# Mutating a nanobody against a Thermaceae endonuclease

The target is a DDE superfamily endonuclease from Thermaceae, possibly a single domain of it.

Target sequence: MEKGGLKALIADELNRLGKTMGDALAQIGFSDEMRLGLLGQVRRVLAPRGVKVVQRVQREYQYAYLLLAVIPAIGQLRWRWIPRMKQDHLKPVLEQWALAINVWDGAGVHRGRSLCELSGSRIIQPAYSPELNPAERVFEEVRRAIEGKVYPSLEHKRLAAEQFLTQLAADPTRVKQLCFWPWIQEALCVTSS

Starting nanobody, numbered sequentially along the chain: QVQLVESGGRLVQTGGSLRLSCAASGDTSSIRAMGWFRQAPGKEREFVAAIYVSVDYTYYADSVAGRFTISRDNAKNTVALQMNSLKPEDTAIYYCAASDESFNPNLIDYWGQGTQVTVSS

This is the structural model for those sequences.
């Protein structure tokens, strides 16, 4: 059970930022990425004679990557779609988000030197612990909203996910219900002890 | 710089119809989505409808689905919201919004000044 270790890391970092970090709690997020693709729908290529073939020219357009952060204390979602899981696509988004603390997994793309230039702290969650990251909980809801449907293109599927996220983000109370878990509340309420 | 100008808000009776319009001007080349949010007194701003340029994709908040229709005029970067079967709970300031990426309410790039819609019972 790695929850206690992660809780302690978050609490230690909050202490380093000082006790006047009430507004900083609005900038403490849990981030993750989800890949989106057209399973079983992209394999067909229409090639009638004399008709332009509708086909993806670049392999990276077969997938869309959703980079998402949850700020549980205020029920806020932030997200961006990126074309590839590369640091040059992640860095501008992380700069825009400007999270004081970002908790995420230890994937190689999260450990690059270019990310060391970013302000704020990044905390690596324990290996193989998706259940500790509320971004995964949001991804479960996204998948539920878009599963079992046939989409004409990857863009349509992406926009269906975008639609769900837009509606969820408009309901901070529901985001808190999904993501503001008791152990996170404990970690963020350091001064209550 | 993008400027959004809404028009068409007014007083209407329950069951009535109203058409809002939003014109985008300035450097609009990067806009991928336009749409509407609304804010009733004492409440948070809430999503109403969105339209995406790339594939003519539209979607709506559950509370307005089937009653409201969003559309766009590509030549002028203008969007419209046709509002039918209006109810008192539709009373709000309606804001046009535009984005170069997604319709994430926390990252909306451009907002209009708003137009008041009032639905009398």
């Amino acid at each position: 059970m790695e929850k206690g270790g992660l809780k302690a890391l978050i609490a230690d970092e909050l202490n380093r930022l000082g006790k006047t970090m009430g507004d900083a709690l609005a900038q403490i997020g849990f981030s993750d990425e989800m890949r989106l693709g057209l399973l079983g729908q992209v394999r067909r290529v229409l090639a009638p004679r004399g008709v332009k073939v509708v086909q993806r020219v670049q392999r990276e357009y077969q997938y869309a990557y959703l980079l998402l952060a949850v700020i549980p204390a205020i029920g806020q979602l932030r997200w961006r779609w990126i074309p590839r899981m590369k640091q040059d696509h992640l860095k501008p988004v992380l700069e825009q988000w400007a999270l004081a603390i970002n908790v995420w997994d230890g994937a190689g793309v999260h450990r690059g030197r270019s990310l060391c230039e970013l302000s704020g702290s990044r905390i690596i969650q324990p290996a193989y612990s998706p259940e500790l990251n509320p971004a995964e909980r949001v991804f479960e809801e996204v998948r539920r909203a878009i599963e079992g449907k046939v989409y004409p293109s990857l863009e349509h599927k992406r926009l269906a996910a975008e639609q769900f996220l837009t509606q969820l983000a408009a309901d901070p109370t529901r985001v808190k219900q999904l993501c503001f878990w008791p152990w996170i509340q404990e970690a963020l309420c350091v001064t209550s002890s | 710089q993008v400027q959004l100008v809404e028009s068409g808000g007014r007083l209407v009776q329950t069951g009535g119809s109203l058409r809002l319009s939003c014109a985008a001007s300035g450097d609009t080349s990067s806009i991928r989505a336009m749409g509407w949010f609304r804010q009733a007194p004492g409440k948070e701003r809430e999503f109403v409808a969105a339209i995406y340029v790339s594939v003519d994709y539209t979607y709506y908040a559950d509370s307005v689905a089937g009653r409201f229709t969003i559309s766009r005029d590509n030549a002028k970067n203008t969007v419209a919201l046709q509002m039918n079967s209006l109810k008192p709970e539709d009373t709000a300031i309606y804001y046009c919004a535009a984005s170069d990426e997604s319709f994430n309410p926390n990252l909306i790039d451009y907002w209009g000044q708003g137009t008041q819609v009032t639905v009398s019972s």

All structures and binding outcomes here are computed, not measured.

## Tyr59→Trp + Glu101→Phe

What does this pair of aromatic substitutions do to the starting nanobody?

Prediction: Affinity falls sharply. In the reference (the best design so far), CDR2's Tyr59 lies against target Gln163 and Thr166 and hydrogen-bonds to the latter. CDR3's Glu101 forms a salt bridge with target Arg80 and a hydrogen bond to the Trp81 backbone. The mutations remove a hydroxyl and a charge, and either loss could matter, but the variant cannot be placed reliably.

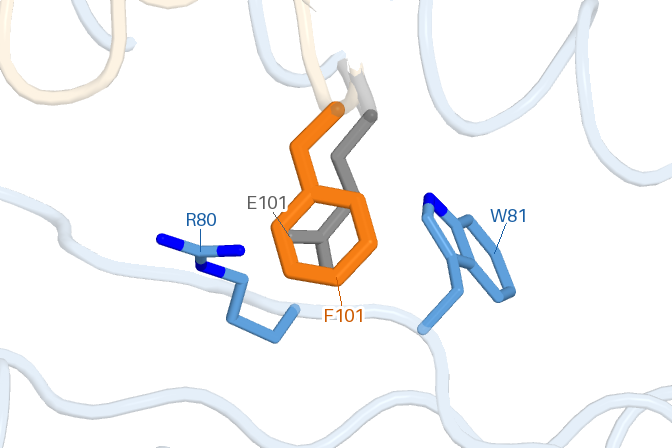
Glu101→Phe, overlaid on the reference pose near Arg80 and Trp81, with the old side chain gray, the new one orange and target residues blue. Throughout, dashed lines are the polar contacts of just the one model drawn; the description keeps to bonds found in a majority of the models.

## Val55→Arg

How does a long, positive side chain fare at this CDR2 position?

Prediction: The variant ranks far worse. Val55 rests against Glu155 and His156 on a target helix. Arginine might seem a natural partner for Glu155, yet no dependable binding arrangement emerges, suggesting that a compact nonpolar group suits this spot better.

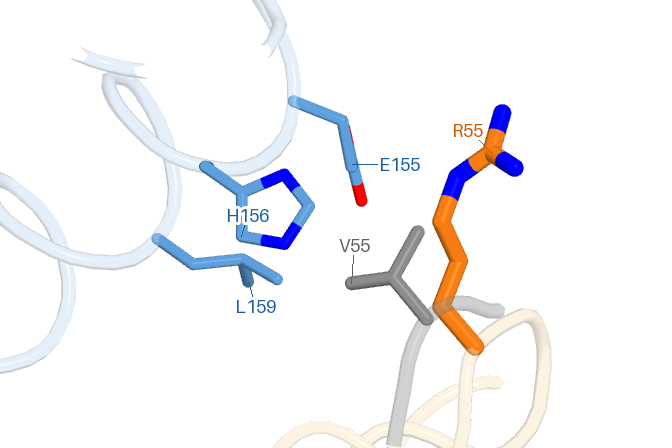
Val55→Arg near target Glu155, His156 and Leu159.

## Tyr52→Ser + Val53→Phe

What happens when one CDR2 residue shrinks and its neighbor grows?

Prediction: The variant binds more tightly in the model and becomes the reference. Ser52 keeps the tyrosine's contact with target Leu159 but loses its hydrogen bond to Glu162. Neither valine nor phenylalanine at 53 touches the target consistently, and binder Glu101 lets go of the Trp81 backbone. These contacts do not explain the gain.

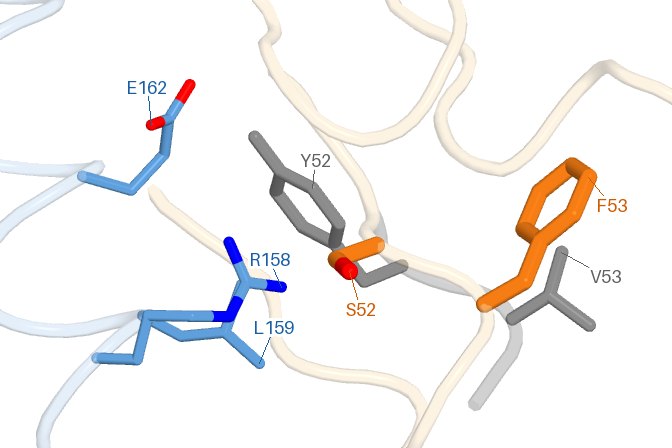
Tyr52→Ser + Val53→Phe near target Arg158, Leu159 and Glu162.

## Ser54→His + Val55→Leu + Asp100→Tyr

What is the effect of larger side chains in CDR2 and CDR3?

Prediction: Together they are computed to be strongly unfavorable. His54 still touches target Glu155 but lacks serine's hydrogen bond to it, while Leu55 keeps valine's partners. Tyr100 gives up aspartate's salt bridge to target Arg80, which binder Glu101 takes over, and binder Tyr57 packs less against Gln163. The lost bond to Glu155 is a plausible cause, though it is not isolated.

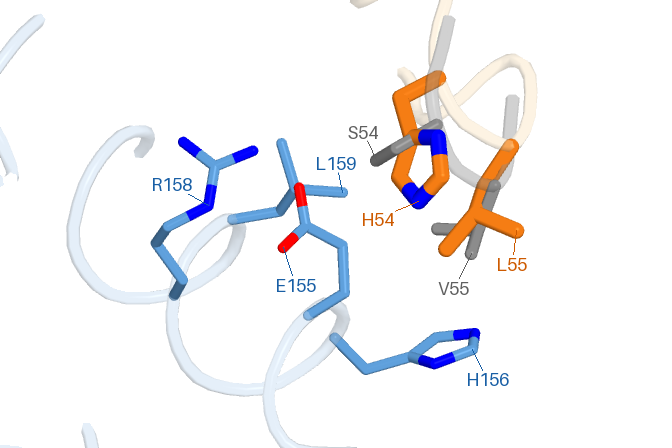
Ser54→His + Val55→Leu beside target Glu155, His156, Arg158 and Leu159.

## Tyr57→Phe + Asn106→Gln

How do conservative swaps in CDR2 and CDR3 compare with the reference?

Prediction: They are expected to weaken binding greatly. Phe57 stays against target Leu159 but, lacking a hydroxyl, loses the hydrogen bond and packing with Gln163. The longer Gln106 still touches target Gln76 but no longer bonds to the Leu77 backbone. Binder Tyr59 also loses its bond to Thr166. Precise polar geometry seems to matter here.

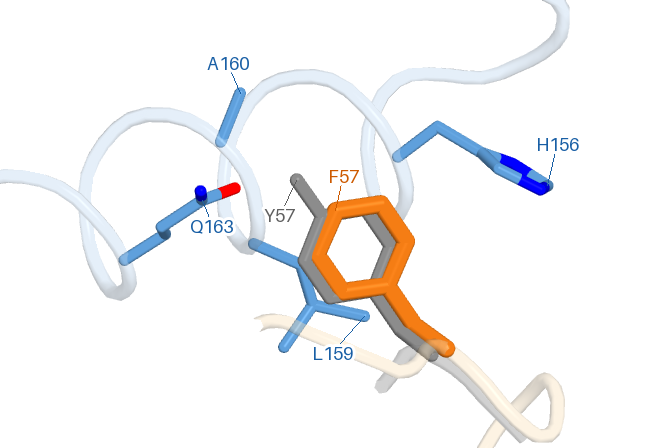
Tyr57→Phe near target His156, Leu159, Ala160 and Gln163.

## Ser52→Glu + Asp100→Pro + Leu107→Glu

What follows from redistributing negative charge across these loops?

Prediction: Modelled affinity rises, and all three mutations carry forward. In CDR3, Glu107 keeps leucine's contact with target Arg78 and forms a salt bridge to Arg80, replacing the one lost as Asp100 becomes proline. Glu52 still touches target Leu159, although it sits near the like-charged Glu162.

Elsewhere, the binder's framework Phe47 gains contact with Gln167, Glu101 with Arg80, and Pro105 with Ala170. An acid suits the arginines on this target strand, but the credit belongs to the set.

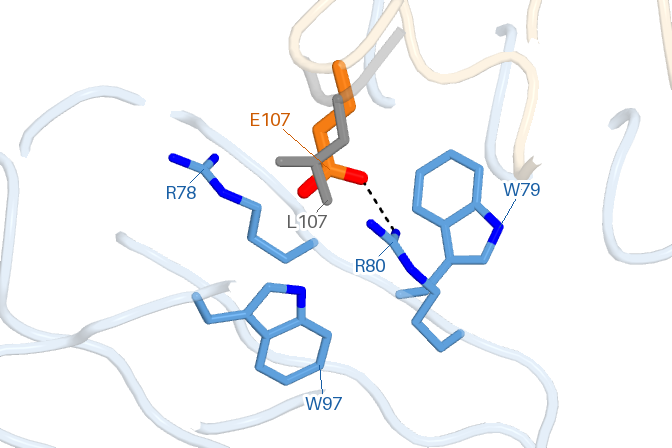
Leu107→Glu beside target Arg78, Trp79, Arg80 and Trp97.

## Ser102→Gly + Asn104→Val + Asn106→Ser

How does the middle of CDR3 respond to these substitutions?

Prediction: This variant ranks far below the reference. There, Ser102 and Asn104 lie against target Trp79, Asn104 bonds to the Leu77 backbone, and Asn106 touches Gln76. Valine's side chain cannot hydrogen-bond, and glycine may loosen the loop. With no trustworthy model of the complex, both explanations remain tentative.

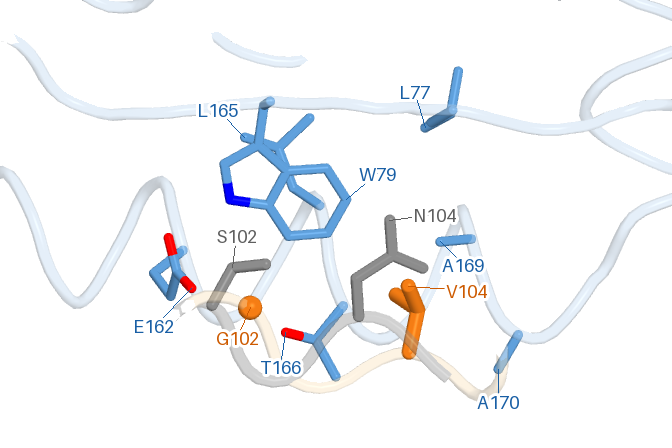
Ser102→Gly + Asn104→Val, overlaid on the reference pose near target Leu77, Trp79, Glu162 and Thr166.

## Glu52→Thr + Pro100→Arg

What comes of removing an acid from CDR2 and adding a base to CDR3?

Prediction: The variant is expected to bind more weakly. Thr52 keeps the Leu159 contact and removes the charge beside target Glu162. Arg100, like proline, finds no lasting partner, while binder Arg32 now sits near the like-charged target Arg158. That repulsion, or the loss of proline's rigidity, may contribute.

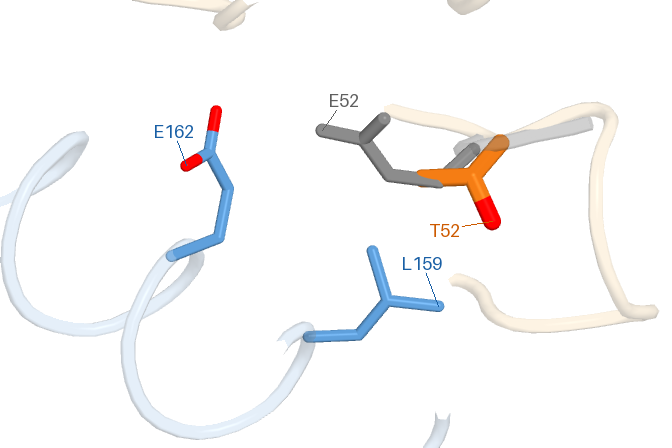
Glu52→Thr beside target Leu159 and Glu162.

## Glu52→Leu + Phe103→Ala

What if position 52 turns nonpolar and CDR3 loses a ring?

Prediction: Computed affinity drops steeply, and the binder's placement becomes uncertain. Leucine looks compatible with target Leu159, which Glu52 touches. Phe103 bonds to target Glu162 through its backbone, which alanine retains. The ring may help shape the loop, but the two effects cannot be separated.

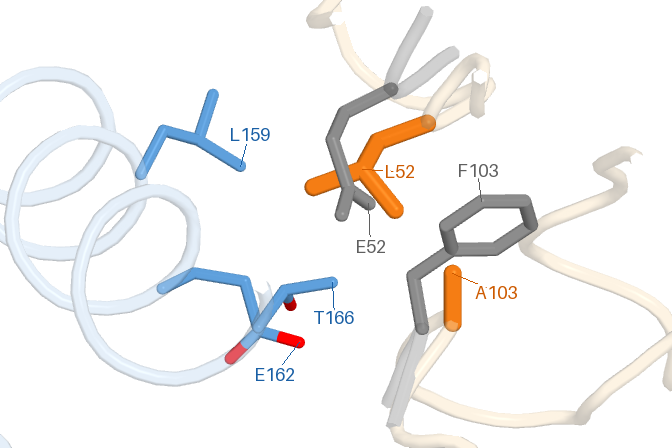
Glu52→Leu + Phe103→Ala near target Leu159, Glu162 and Thr166.

## Asn104→Ser + Glu107→Phe

How do a shorter polar residue and a new ring affect CDR3?

Prediction: The pair is computed to be highly unfavorable. Ser104 still touches target Trp79 but loses the bond to the Leu77 backbone. Phe107 stays on Arg78 and reaches Gln96 and Trp97, but forfeits the Arg80 salt bridge. Binder Pro105 also slips off Ala170. The added packing apparently cannot repay these losses.

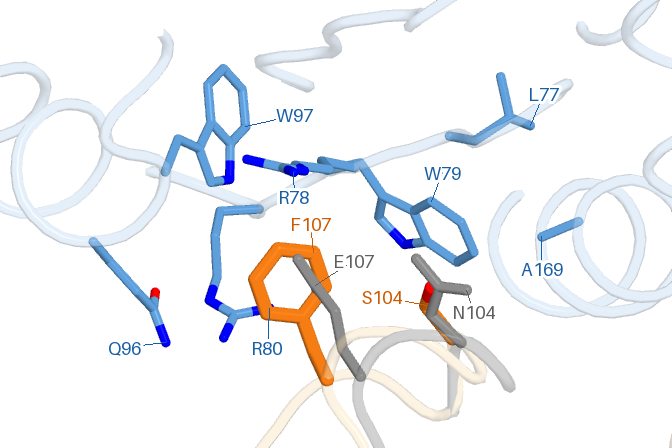
Asn104→Ser + Glu107→Phe among target Leu77, Arg78, Trp79, Arg80, Gln96 and Trp97.

## Pro105→Lys

What does exchanging this CDR3 proline for lysine do?

Prediction: This mutation alone weakens modelled binding severely. Pro105 nestles against Ala169 and Ala170 on a target helix. A flexible, charged lysine is probably a poor match for that small nonpolar patch, and it also frees the loop's backbone. The variant has no reliable pose to distinguish these causes.

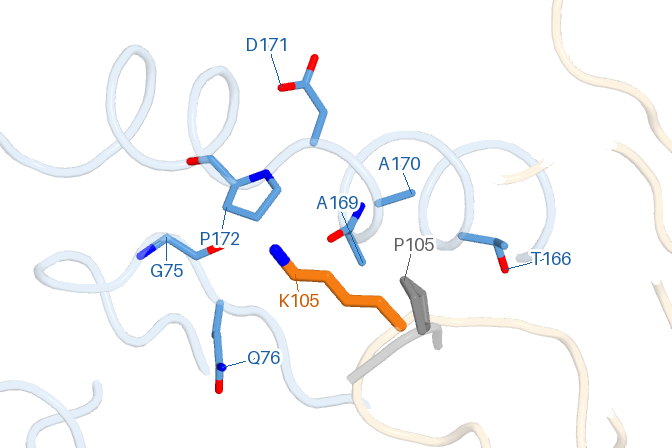
Pro105→Lys, overlaid on the reference pose near target Gln76, Thr166, Ala169 and Ala170.

## Tyr57→Trp + Tyr59→Trp + Ser102→Glu

What is the result of larger CDR2 rings and another CDR3 acid?

Prediction: The variant ranks much worse, with no convincing docked position. Tryptophans change the shape and polar groups with which the tyrosines hydrogen-bond to target Gln163 and Thr166. Glu102 puts a charge where serine meets target Trp79. Any of these could be responsible.

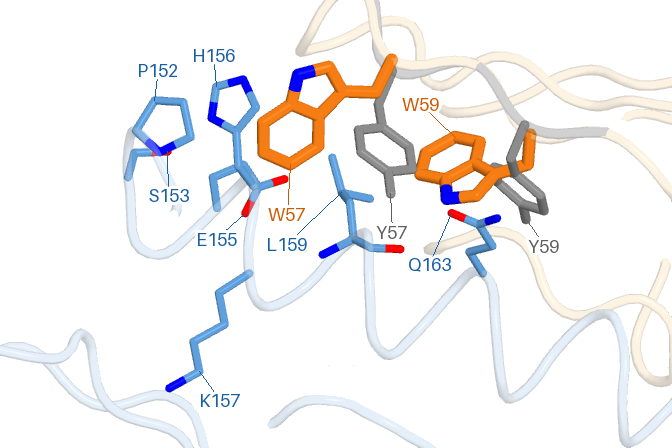
Tyr57→Trp + Tyr59→Trp, overlaid on the reference pose near target Glu155, His156, Leu159 and Gln163.

## Ser54→Gly + Phe103→Arg + Asn106→Tyr

How does a CDR2 glycine combine with long side chains in CDR3?

Prediction: Expected affinity falls a long way. Gly54 lacks the hydroxyl for bonding to target Glu155. Arg103 adds charge at a position whose backbone bonds to target Glu162, and Tyr106 adds bulk where asparagine touches Gln76. The modelled complex is too uncertain to assign blame.

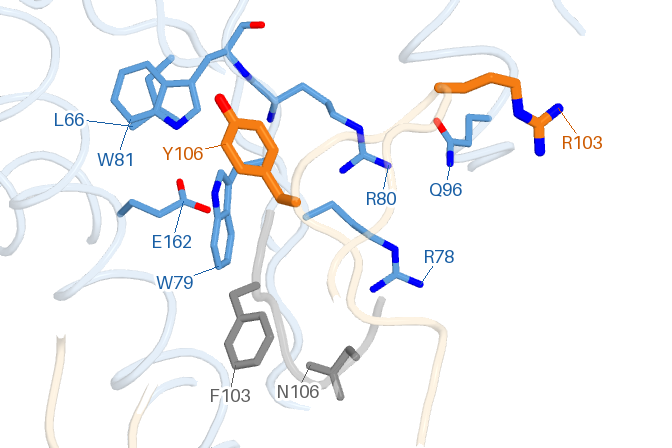
Phe103→Arg + Asn106→Tyr, overlaid on the reference pose near target Arg78, Trp79, Arg80, Trp81 and Glu162.

## Tyr59→Gly

What happens when this CDR2 side chain is removed?

Prediction: The variant is computed to bind far more weakly. Gly59 only grazes target Gln163, and the packing and hydrogen bond with Thr166 vanish. Binder Tyr57 loses its bond to Gln163, Tyr60 its backbone bond to Gln167, and Glu101 its packing with Arg80. New contacts from binder Tyr57 to Ala160 and Asp62 to Gln167 do not compensate. Tyr59 thus appears to support its neighbors' contacts too.

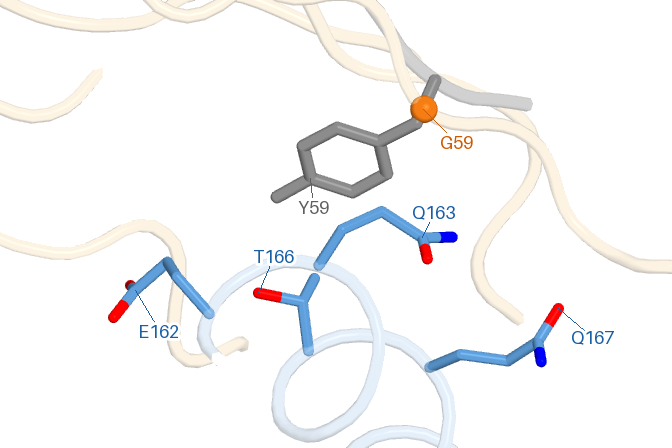
Tyr59→Gly beside target Glu162, Gln163, Thr166 and Gln167.

## Ser102→Val

How does a small, branched side chain fare at this CDR3 position?

Prediction: It strengthens computed binding, giving a new reference. Serine touches only target Trp79, whereas valine also reaches Arg80 and Glu162, spanning strand and helix. The backbone of binder Phe103 gains a hydrogen bond to Thr166, and Asn106 regains its bond to the Leu77 backbone. Valine probably fills the space better and steadies the loop.

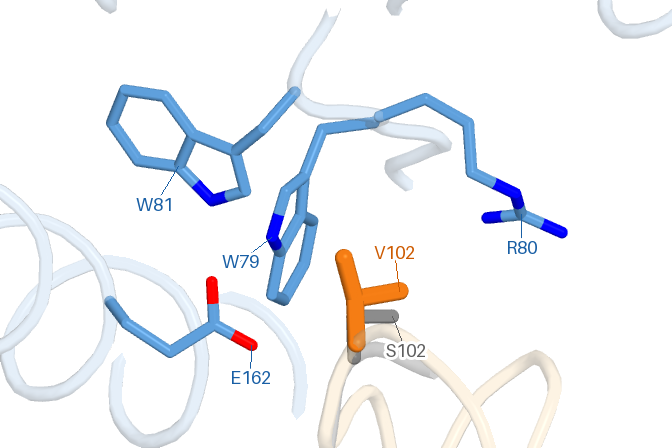
Ser102→Val among target Trp79, Arg80, Trp81 and Glu162.

## The final design

The best design carries Tyr52→Glu + Val53→Phe + Asp100→Pro + Ser102→Val + Leu107→Glu. It ranks far better than the start, and its interface is modelled with confidence.

Final sequence: QVQLVESGGRLVQTGGSLRLSCAASGDTSSIRAMGWFRQAPGKEREFVAAIEFSVDYTYYADSVAGRFTISRDNAKNTVALQMNSLKPEDTAIYYCAASPEVFNPNEIDYWGQGTQVTVSS

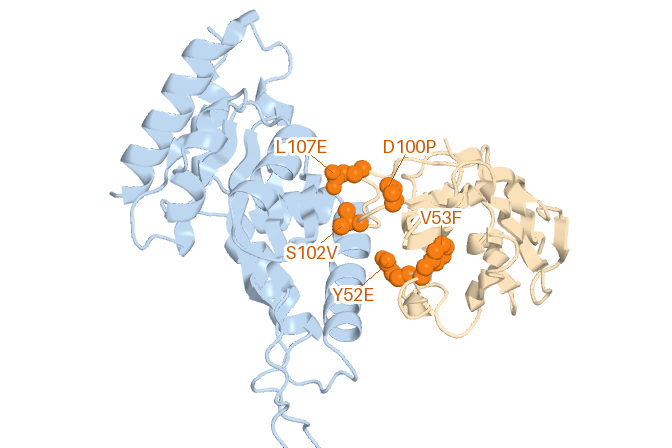
The final complex, with the target pale blue, the binder pale orange and side chains that differ from the start as orange spheres.

## What this target wants from a binder

Along the target helix from Glu155 to Ala170, the predictions favor compact residues and hydrogen-bonding rings. Binder Ser54 bonds to Glu155, Val55 rests on Glu155 and His156, and Tyr57 and Tyr59 bond to Gln163 and Thr166. Glu52 touches Leu159, framework Phe47 meets Thr166 and Gln167, the Phe103 backbone bonds to Glu162 and Thr166, and Pro105 covers Ala169 and Ala170.

Along the target strand from Gln76 to Trp81, they favor binder asparagines at 104 and 106 for the Leu77 backbone, glutamates at 101 and 107 for Arg80, and a small nonpolar residue at 102 against Trp79.

Single mutations give the firmest evidence: they favor Val102 and argue against Arg55, Gly59 and Lys105. Combined mutations also caution against tryptophan at 59 and against trading hydrogen bonds or salt bridges for bulk. The separate contributions of Glu52, Phe53, Pro100 and Glu107 remain unresolved.